Interviewer: The target is a DUF1488 domain-containing protein from Burkholderiaceae.

Target sequence: METLKKFESFHDWYLMGISADMKAGVVELALMFDDGKARARVRFKGASRCHMNDFLIQNIIYDAKILTDYSASEYKRALDSLETSYFGKENHQPKPIAVFAATLGAELLVEFETVDVVSGSTELP

Starting minibinder: DAELERRVADMVREEFGITNFEVRTEGDEIRVRITPETNSNISKTLYGLIIRMDEIRDEYRAEQQ

Modelled complex:
């Protein structure tokens, strides 16, 4: 618990890009901190539904969270927003939903099974 | 690199209390895969993992010089 207190959130990070691989079921985010130096990739795997609004040239994250309480009203509202996906099966097993709220630009919802956090030296041009 | 993977895995377990995860190194990159648990509050965890993974990698590399 104390270690988590020294870490902030993705607040003020830039969302530099998003990609989806339909066959692999992967949604990947390219993130960069406001200082232009810290970079990360977040990969959502087992991704079944994804909804994104207002992607601009500049996208600034206000808050990011993962909803895992499937009975909560916040989860149900996020699921309603994802219903634009053409997931037609009635057997819907609940899965975590990642929520990225924006200060500016893109807001993002991703329904997924697991998440990869990737840290490395690869720079974007 | 098994030692770097072990150090990162120890950090994930000890500092974040995560039990269901994988660590792998691929060239210059470290990947931590997490299965979110129903009653876990992990909304800040992804950010914290990125920071700690970079710190551990930098420390490990300094020891190898």

Designer: All structures and outcomes here come from computation, with no experimental measurement.

Interviewer: What does R33K, in the binder's second strand, do?

Designer: It is predicted to be tolerated, ranking about level, so the start remains the reference, our running best. Arginine forms a salt bridge with target D116 and touches T114, but lies near the target's positive K45. Lysine keeps only the T114 contact, so losing an attraction and a repulsion may roughly cancel.

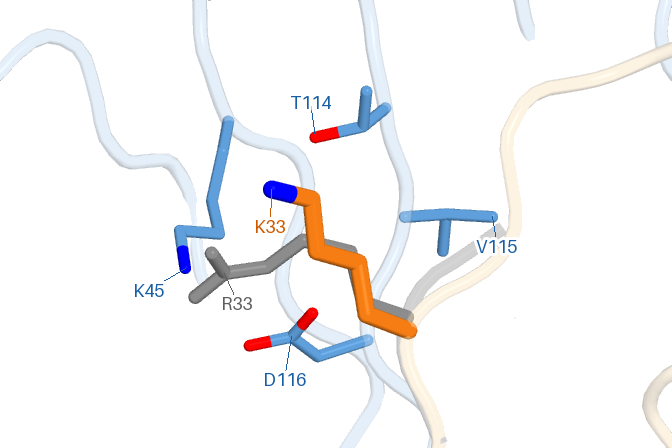
R33K beside target K45, T114 and D116, with the old side chain gray, the new one orange and target residues blue. Dashes in these pictures mark polar contacts in a single prediction; the text goes by what most predictions agree on, which may be fewer bonds.

Interviewer: And R33F at the same position?

Designer: That ranks far worse. Phenylalanine cannot pair with target D116, and its ring may suit this polar patch poorly, but the binder cannot be placed reliably enough to tell.

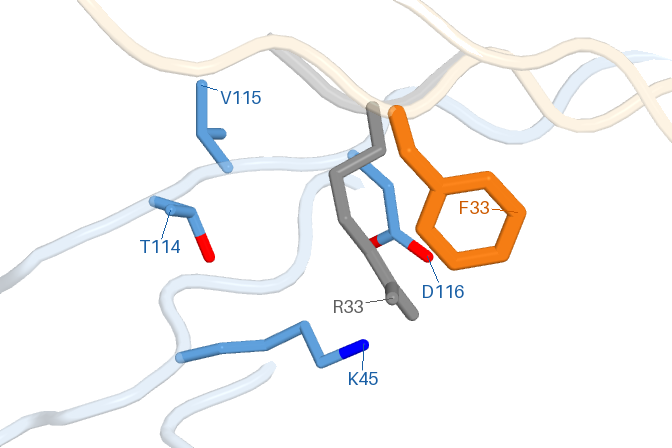
R33F with target K45, T114, V115 and D116.

Interviewer: What about I30V in that strand, with D54L in the second helix?

Designer: Together they are predicted to destabilize the complex greatly. Both original residues hydrogen-bond to target S119, I30 through its backbone. Leucine has no polar side chain to offer there, but the variant's position is uncertain and neither edit can be blamed alone.

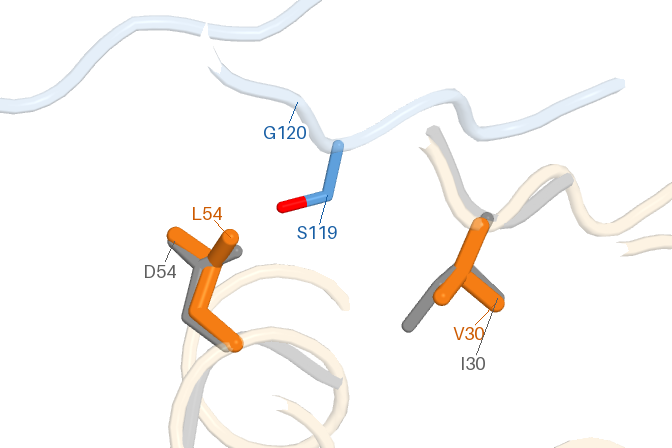
I30V and D54L laid onto the reference pose, near target S119 and G120.

Interviewer: How does V32A fare, also in the strand?

Designer: It ranks about the same and is not kept. The hydrogen bonding to target V117 runs between backbones, and alanine preserves it, which may explain why the smaller side chain suffices.

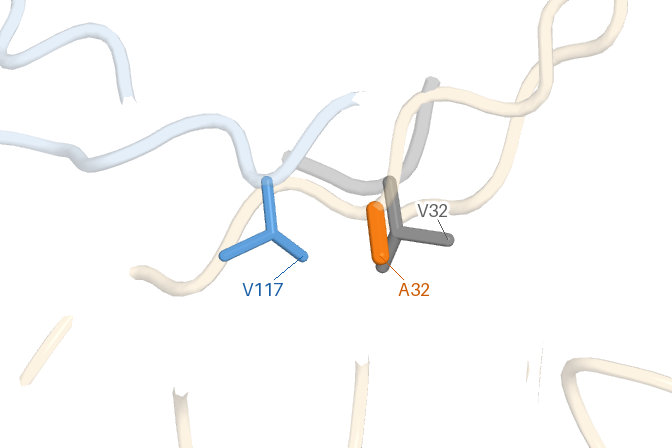
V32A next to target V117.

Interviewer: What happens with I42L in the second helix?

Designer: It is predicted to stabilize the complex and becomes the reference. Both side chains rest against target I66, but binder S43 now hydrogen-bonds to the backbone of target A64, and binder K44 meets target E8. Leucine's different branching may let the helix settle more comfortably.

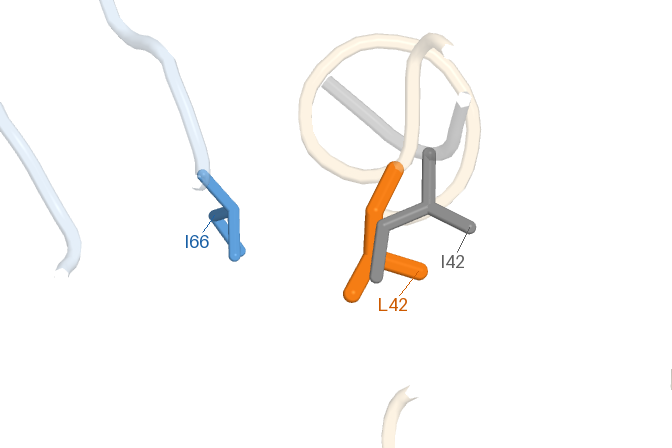
I42L beside target I66.

Interviewer: Back in the strand, what does I34N do?

Designer: It is expected to hurt badly. The backbone bond to target V115 survives, yet binder R31, K44 and R57 lose contacts with target D116, E8 and S119, respectively. Replacing a hydrophobic side chain with a polar one may disturb the packing that positions the strand.

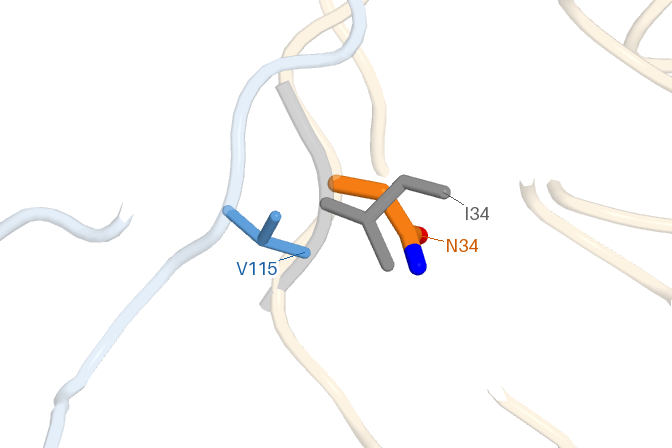
I34N alongside target V115.

Interviewer: And I30R combined with the loop edit E37V?

Designer: This round ranks far worse. In the reference, I30 pairs with the backbone of target S119, while E37 only grazes target T68. The variant has no dependable arrangement, so contacts cannot identify the cause.

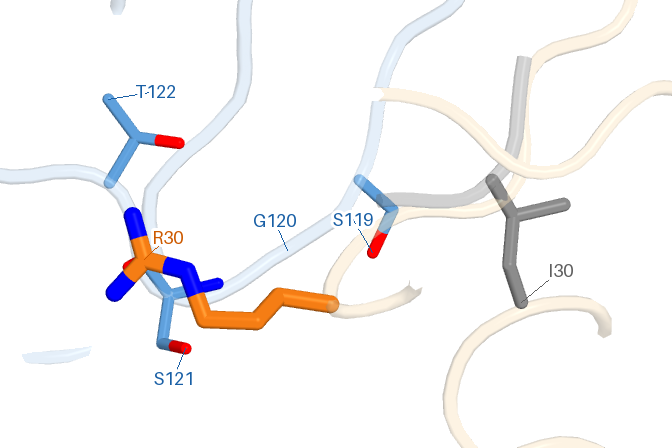
I30R superimposed on the reference pose, with target S119 through T122.

Interviewer: What about D28S, in the loop before the strand?

Designer: The predicted effect is neutral, and the reference stands. Either residue merely brushes the target around G120 and S121, so there seems little to gain or lose.

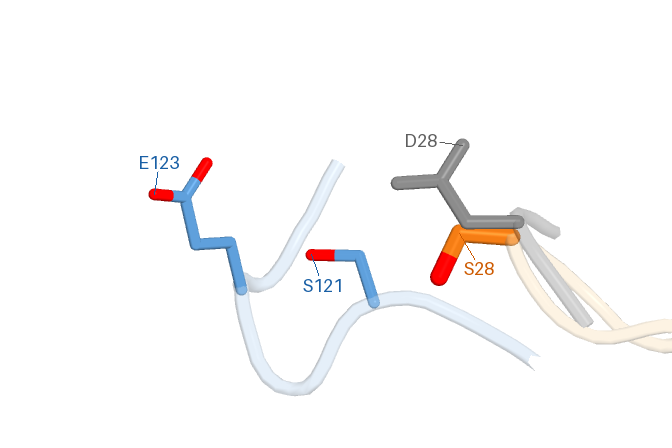
D28S near target S121 and E123.

Interviewer: How do V32R in the strand and K44L in the helix fare together?

Designer: They are predicted to be very damaging. R32 retains the backbone bond to target V117, while L44 trades a salt bridge with target E8 for contacts with target F10, I66 and V115. Further along the helix, binder L46 loses target V117, and M53 and R57 lose target S119. That suggests a displaced helix, though the edits' separate roles are unknown.

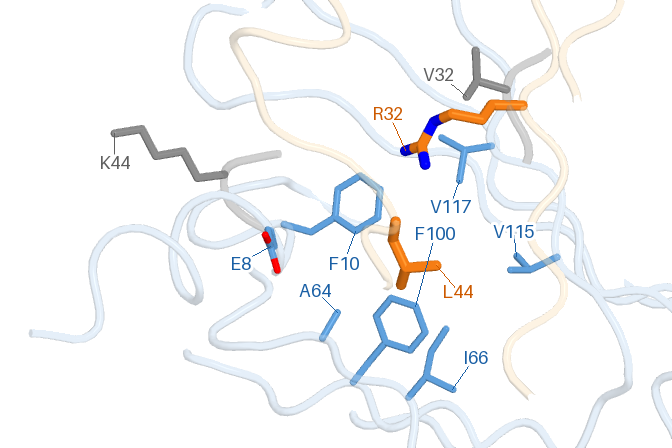
K44L and V32R, with the old binder laid onto the new pose, among target E8, F10, I66, V115 and V117.

Interviewer: What does R33Y do?

Designer: It ranks far worse. Arginine's salt bridge to target D116 is no longer possible, and no trustworthy placement emerges. Since lysine is tolerated without that bridge, the likelier problem with both aromatic edits is a rigid, uncharged ring replacing a flexible, positive chain.

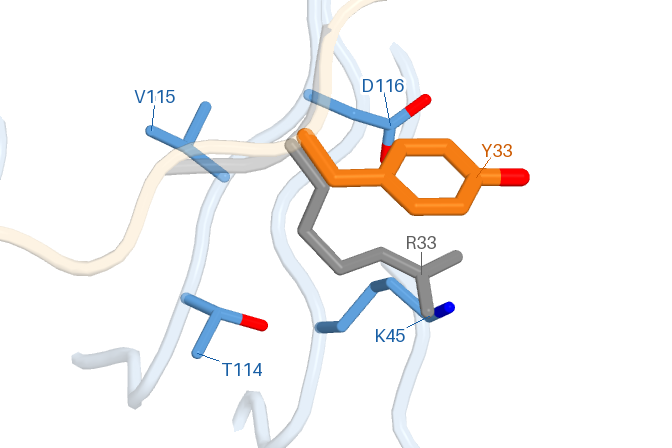
R33Y with target K45, T114, V115 and D116.

Interviewer: And T35P, in the loop after the strand?

Designer: Proline is expected to hurt. Threonine lies against target T114, whereas proline finds no lasting partner, and binder R31 loses target D116. Proline's constrained backbone may distort the exit from the strand.

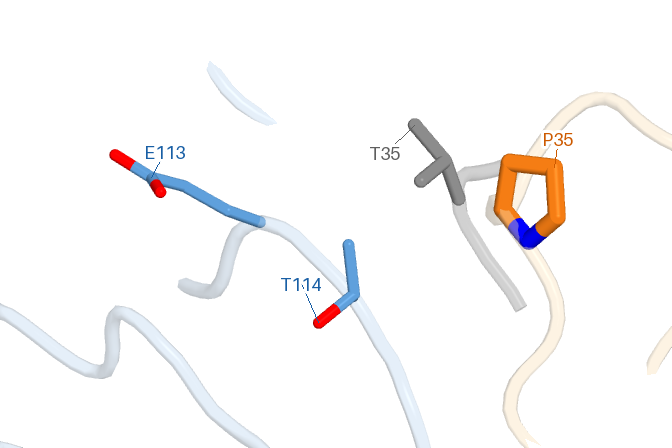
T35P beside target E113 and T114.

Interviewer: What comes of D54H in the second helix?

Designer: It is predicted to stabilize the complex greatly, and joins I42L in the reference. Histidine keeps a hydrogen bond to target S119, adds one to the backbone of target R39, and rests against target F33. Binder I50 also gains target W13 and F33, and binder L49 gains target V117. A ring that can both pack and hydrogen-bond seems to suit this mixed surface.

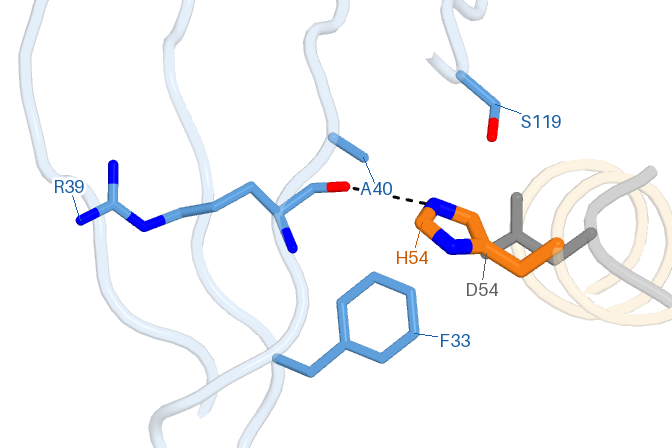
D54H among target F33, R39, A40 and S119.

Interviewer: How about N39D in the loop, with L46A in the helix?

Designer: The pair is predicted to be advantageous, and both are carried forward. Where N39 hardly reaches target T68, D39 hydrogen-bonds to T68 and the backbone of D69, and touches target L67. Binder S40 gains a backbone bond to target I66. A46 keeps target F10 and V117 but gives up V115, and binder I50 loses its new aromatic contacts. Aspartate may anchor the loop while alanine lets the helix resettle, but neither edit is tested alone.

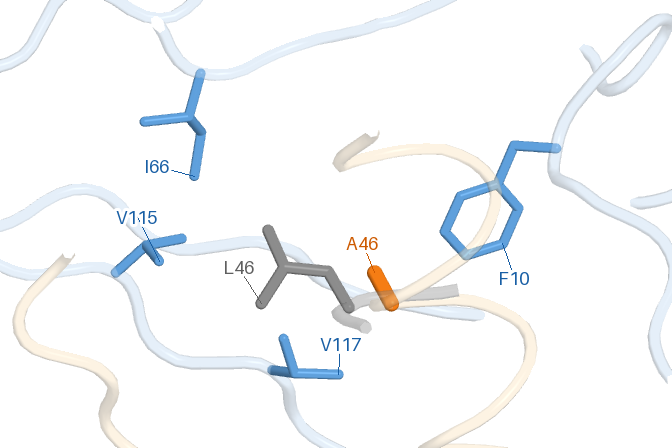
L46A with target F10, I66, V115 and V117.

Interviewer: What does the charge reversal E29K do in the strand?

Designer: It is predicted to be tolerated, leaving the reference unchanged. A salt bridge with target R41 becomes a meeting of like charges, while contact with target V118 persists. The bridge may matter little, or contacts shifting elsewhere may compensate.

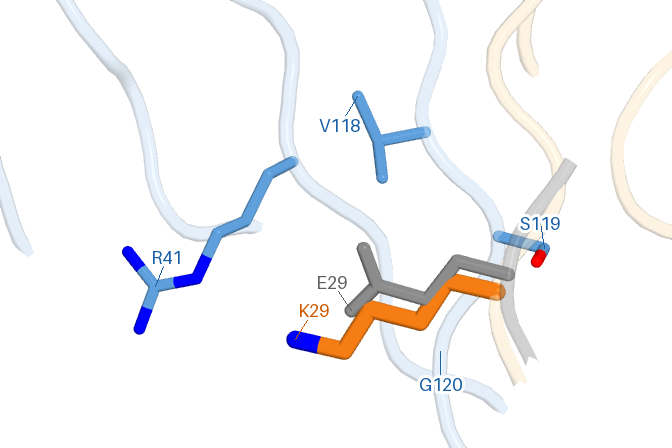
E29K near target R41 and V118.

Interviewer: And N41F with L42R, where the loop meets the helix?

Designer: That combination is predicted to destabilize the complex severely. N41 scarcely meets the target, but in the current reference L42 nestles among target F44, A64, K65, I66 and F100. Burying a charge there could be costly, although the edits are not separated and the variant's placement is unreliable.

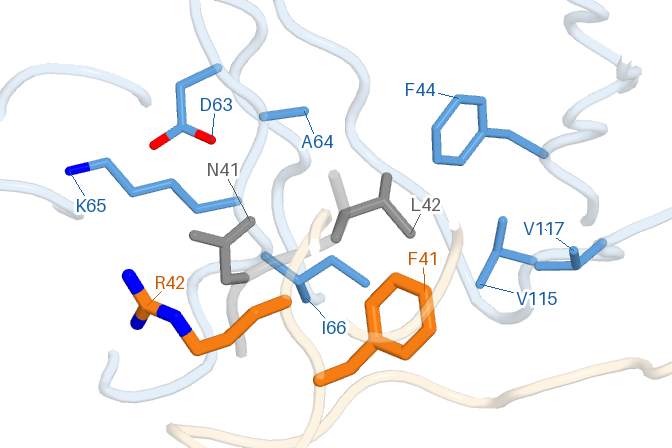
L42R and N41F laid onto the reference pose, by target F44, A64, K65 and I66.

Interviewer: What about L42Y alone?

Designer: It ranks far worse. Tyrosine keeps the backbone bond to target A64 and still touches I66 and F100, but exchanges target F44 and K65 for target V42 and V115. Its bulk or hydroxyl may fit this largely hydrophobic site poorly.

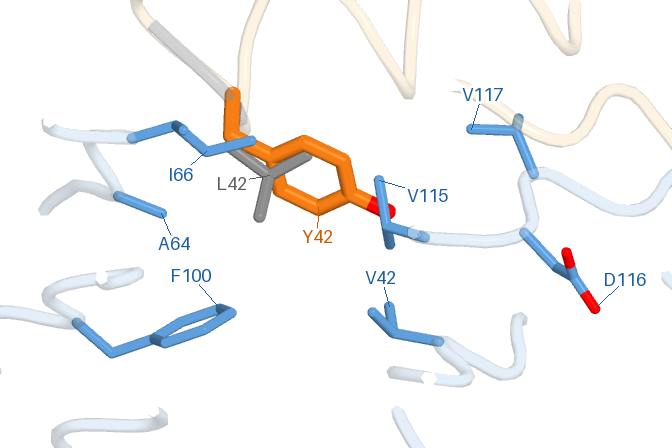
L42Y among target V42, A64, I66, F100 and V115.

Interviewer: How does E29Q fare?

Designer: Its ranking is essentially unchanged, so it is not adopted. Glutamine loses the salt bridge to target R41 while touching target V118 and S119. Together with the lysine result, this suggests charge matters little here.

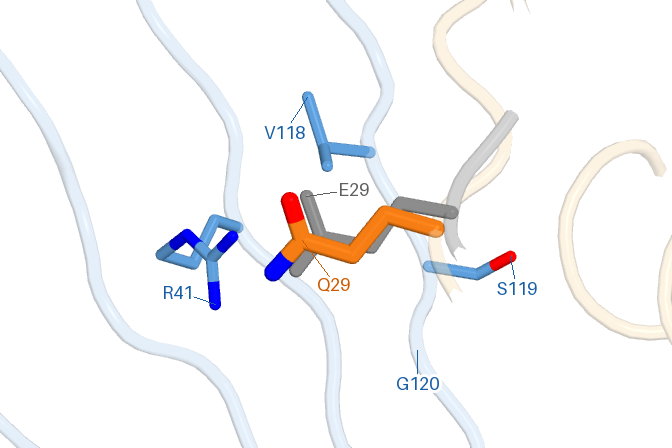
E29Q beside target R41, V118 and S119.

Interviewer: Which design ranks best overall?

Designer: The one carrying N39D, I42L, L46A and D54H. It ranks far better than the start, and its interface is predicted with confidence.

Final sequence: DAELERRVADMVREEFGITNFEVRTEGDEIRVRITPETDSNLSKTAYGLIIRMHEIRDEYRAEQQ

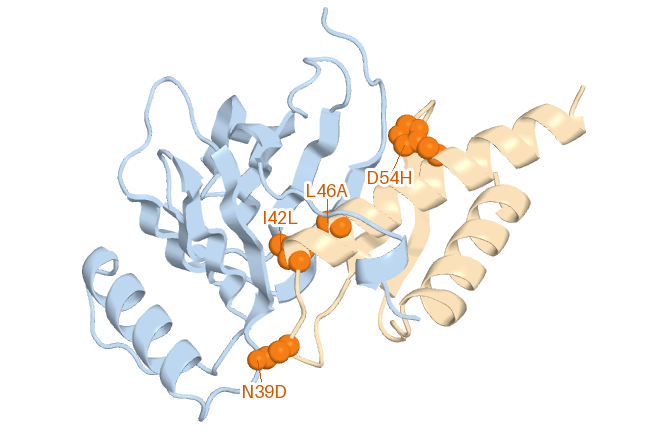
The final complex, with the target pale blue, the binder pale orange and side chains that differ from the start as orange spheres.

Interviewer: What does this target want from a binder?

Designer: The predictions favor a strand whose positions 30, 32 and 34 pair with the backbone of target S119, V117 and V115. Isoleucine is the safest choice at 30 and 34, though 30 is only varied alongside other edits. Valine or alanine serves at 32, arginine or lysine at 33, and the charge at 29 is flexible.

In the helix, they favor leucine at 42, in the hydrophobic site around target I66, and alanine at 46 together with a hydrogen-bonding aspartate at loop position 39. Binder Y47 lies against target F10 and W13, while hydrophobic L49, I50 and M53 cover target V117. Histidine is favored at 54, although its contacts are not evident in the final interface, so the reason remains tentative.

They disfavor aromatic rings at binder position 33, asparagine at 34, proline at 35 and tyrosine at 42. Arginine at 30, 32 or 42 also warrants caution, on the evidence of paired edits only.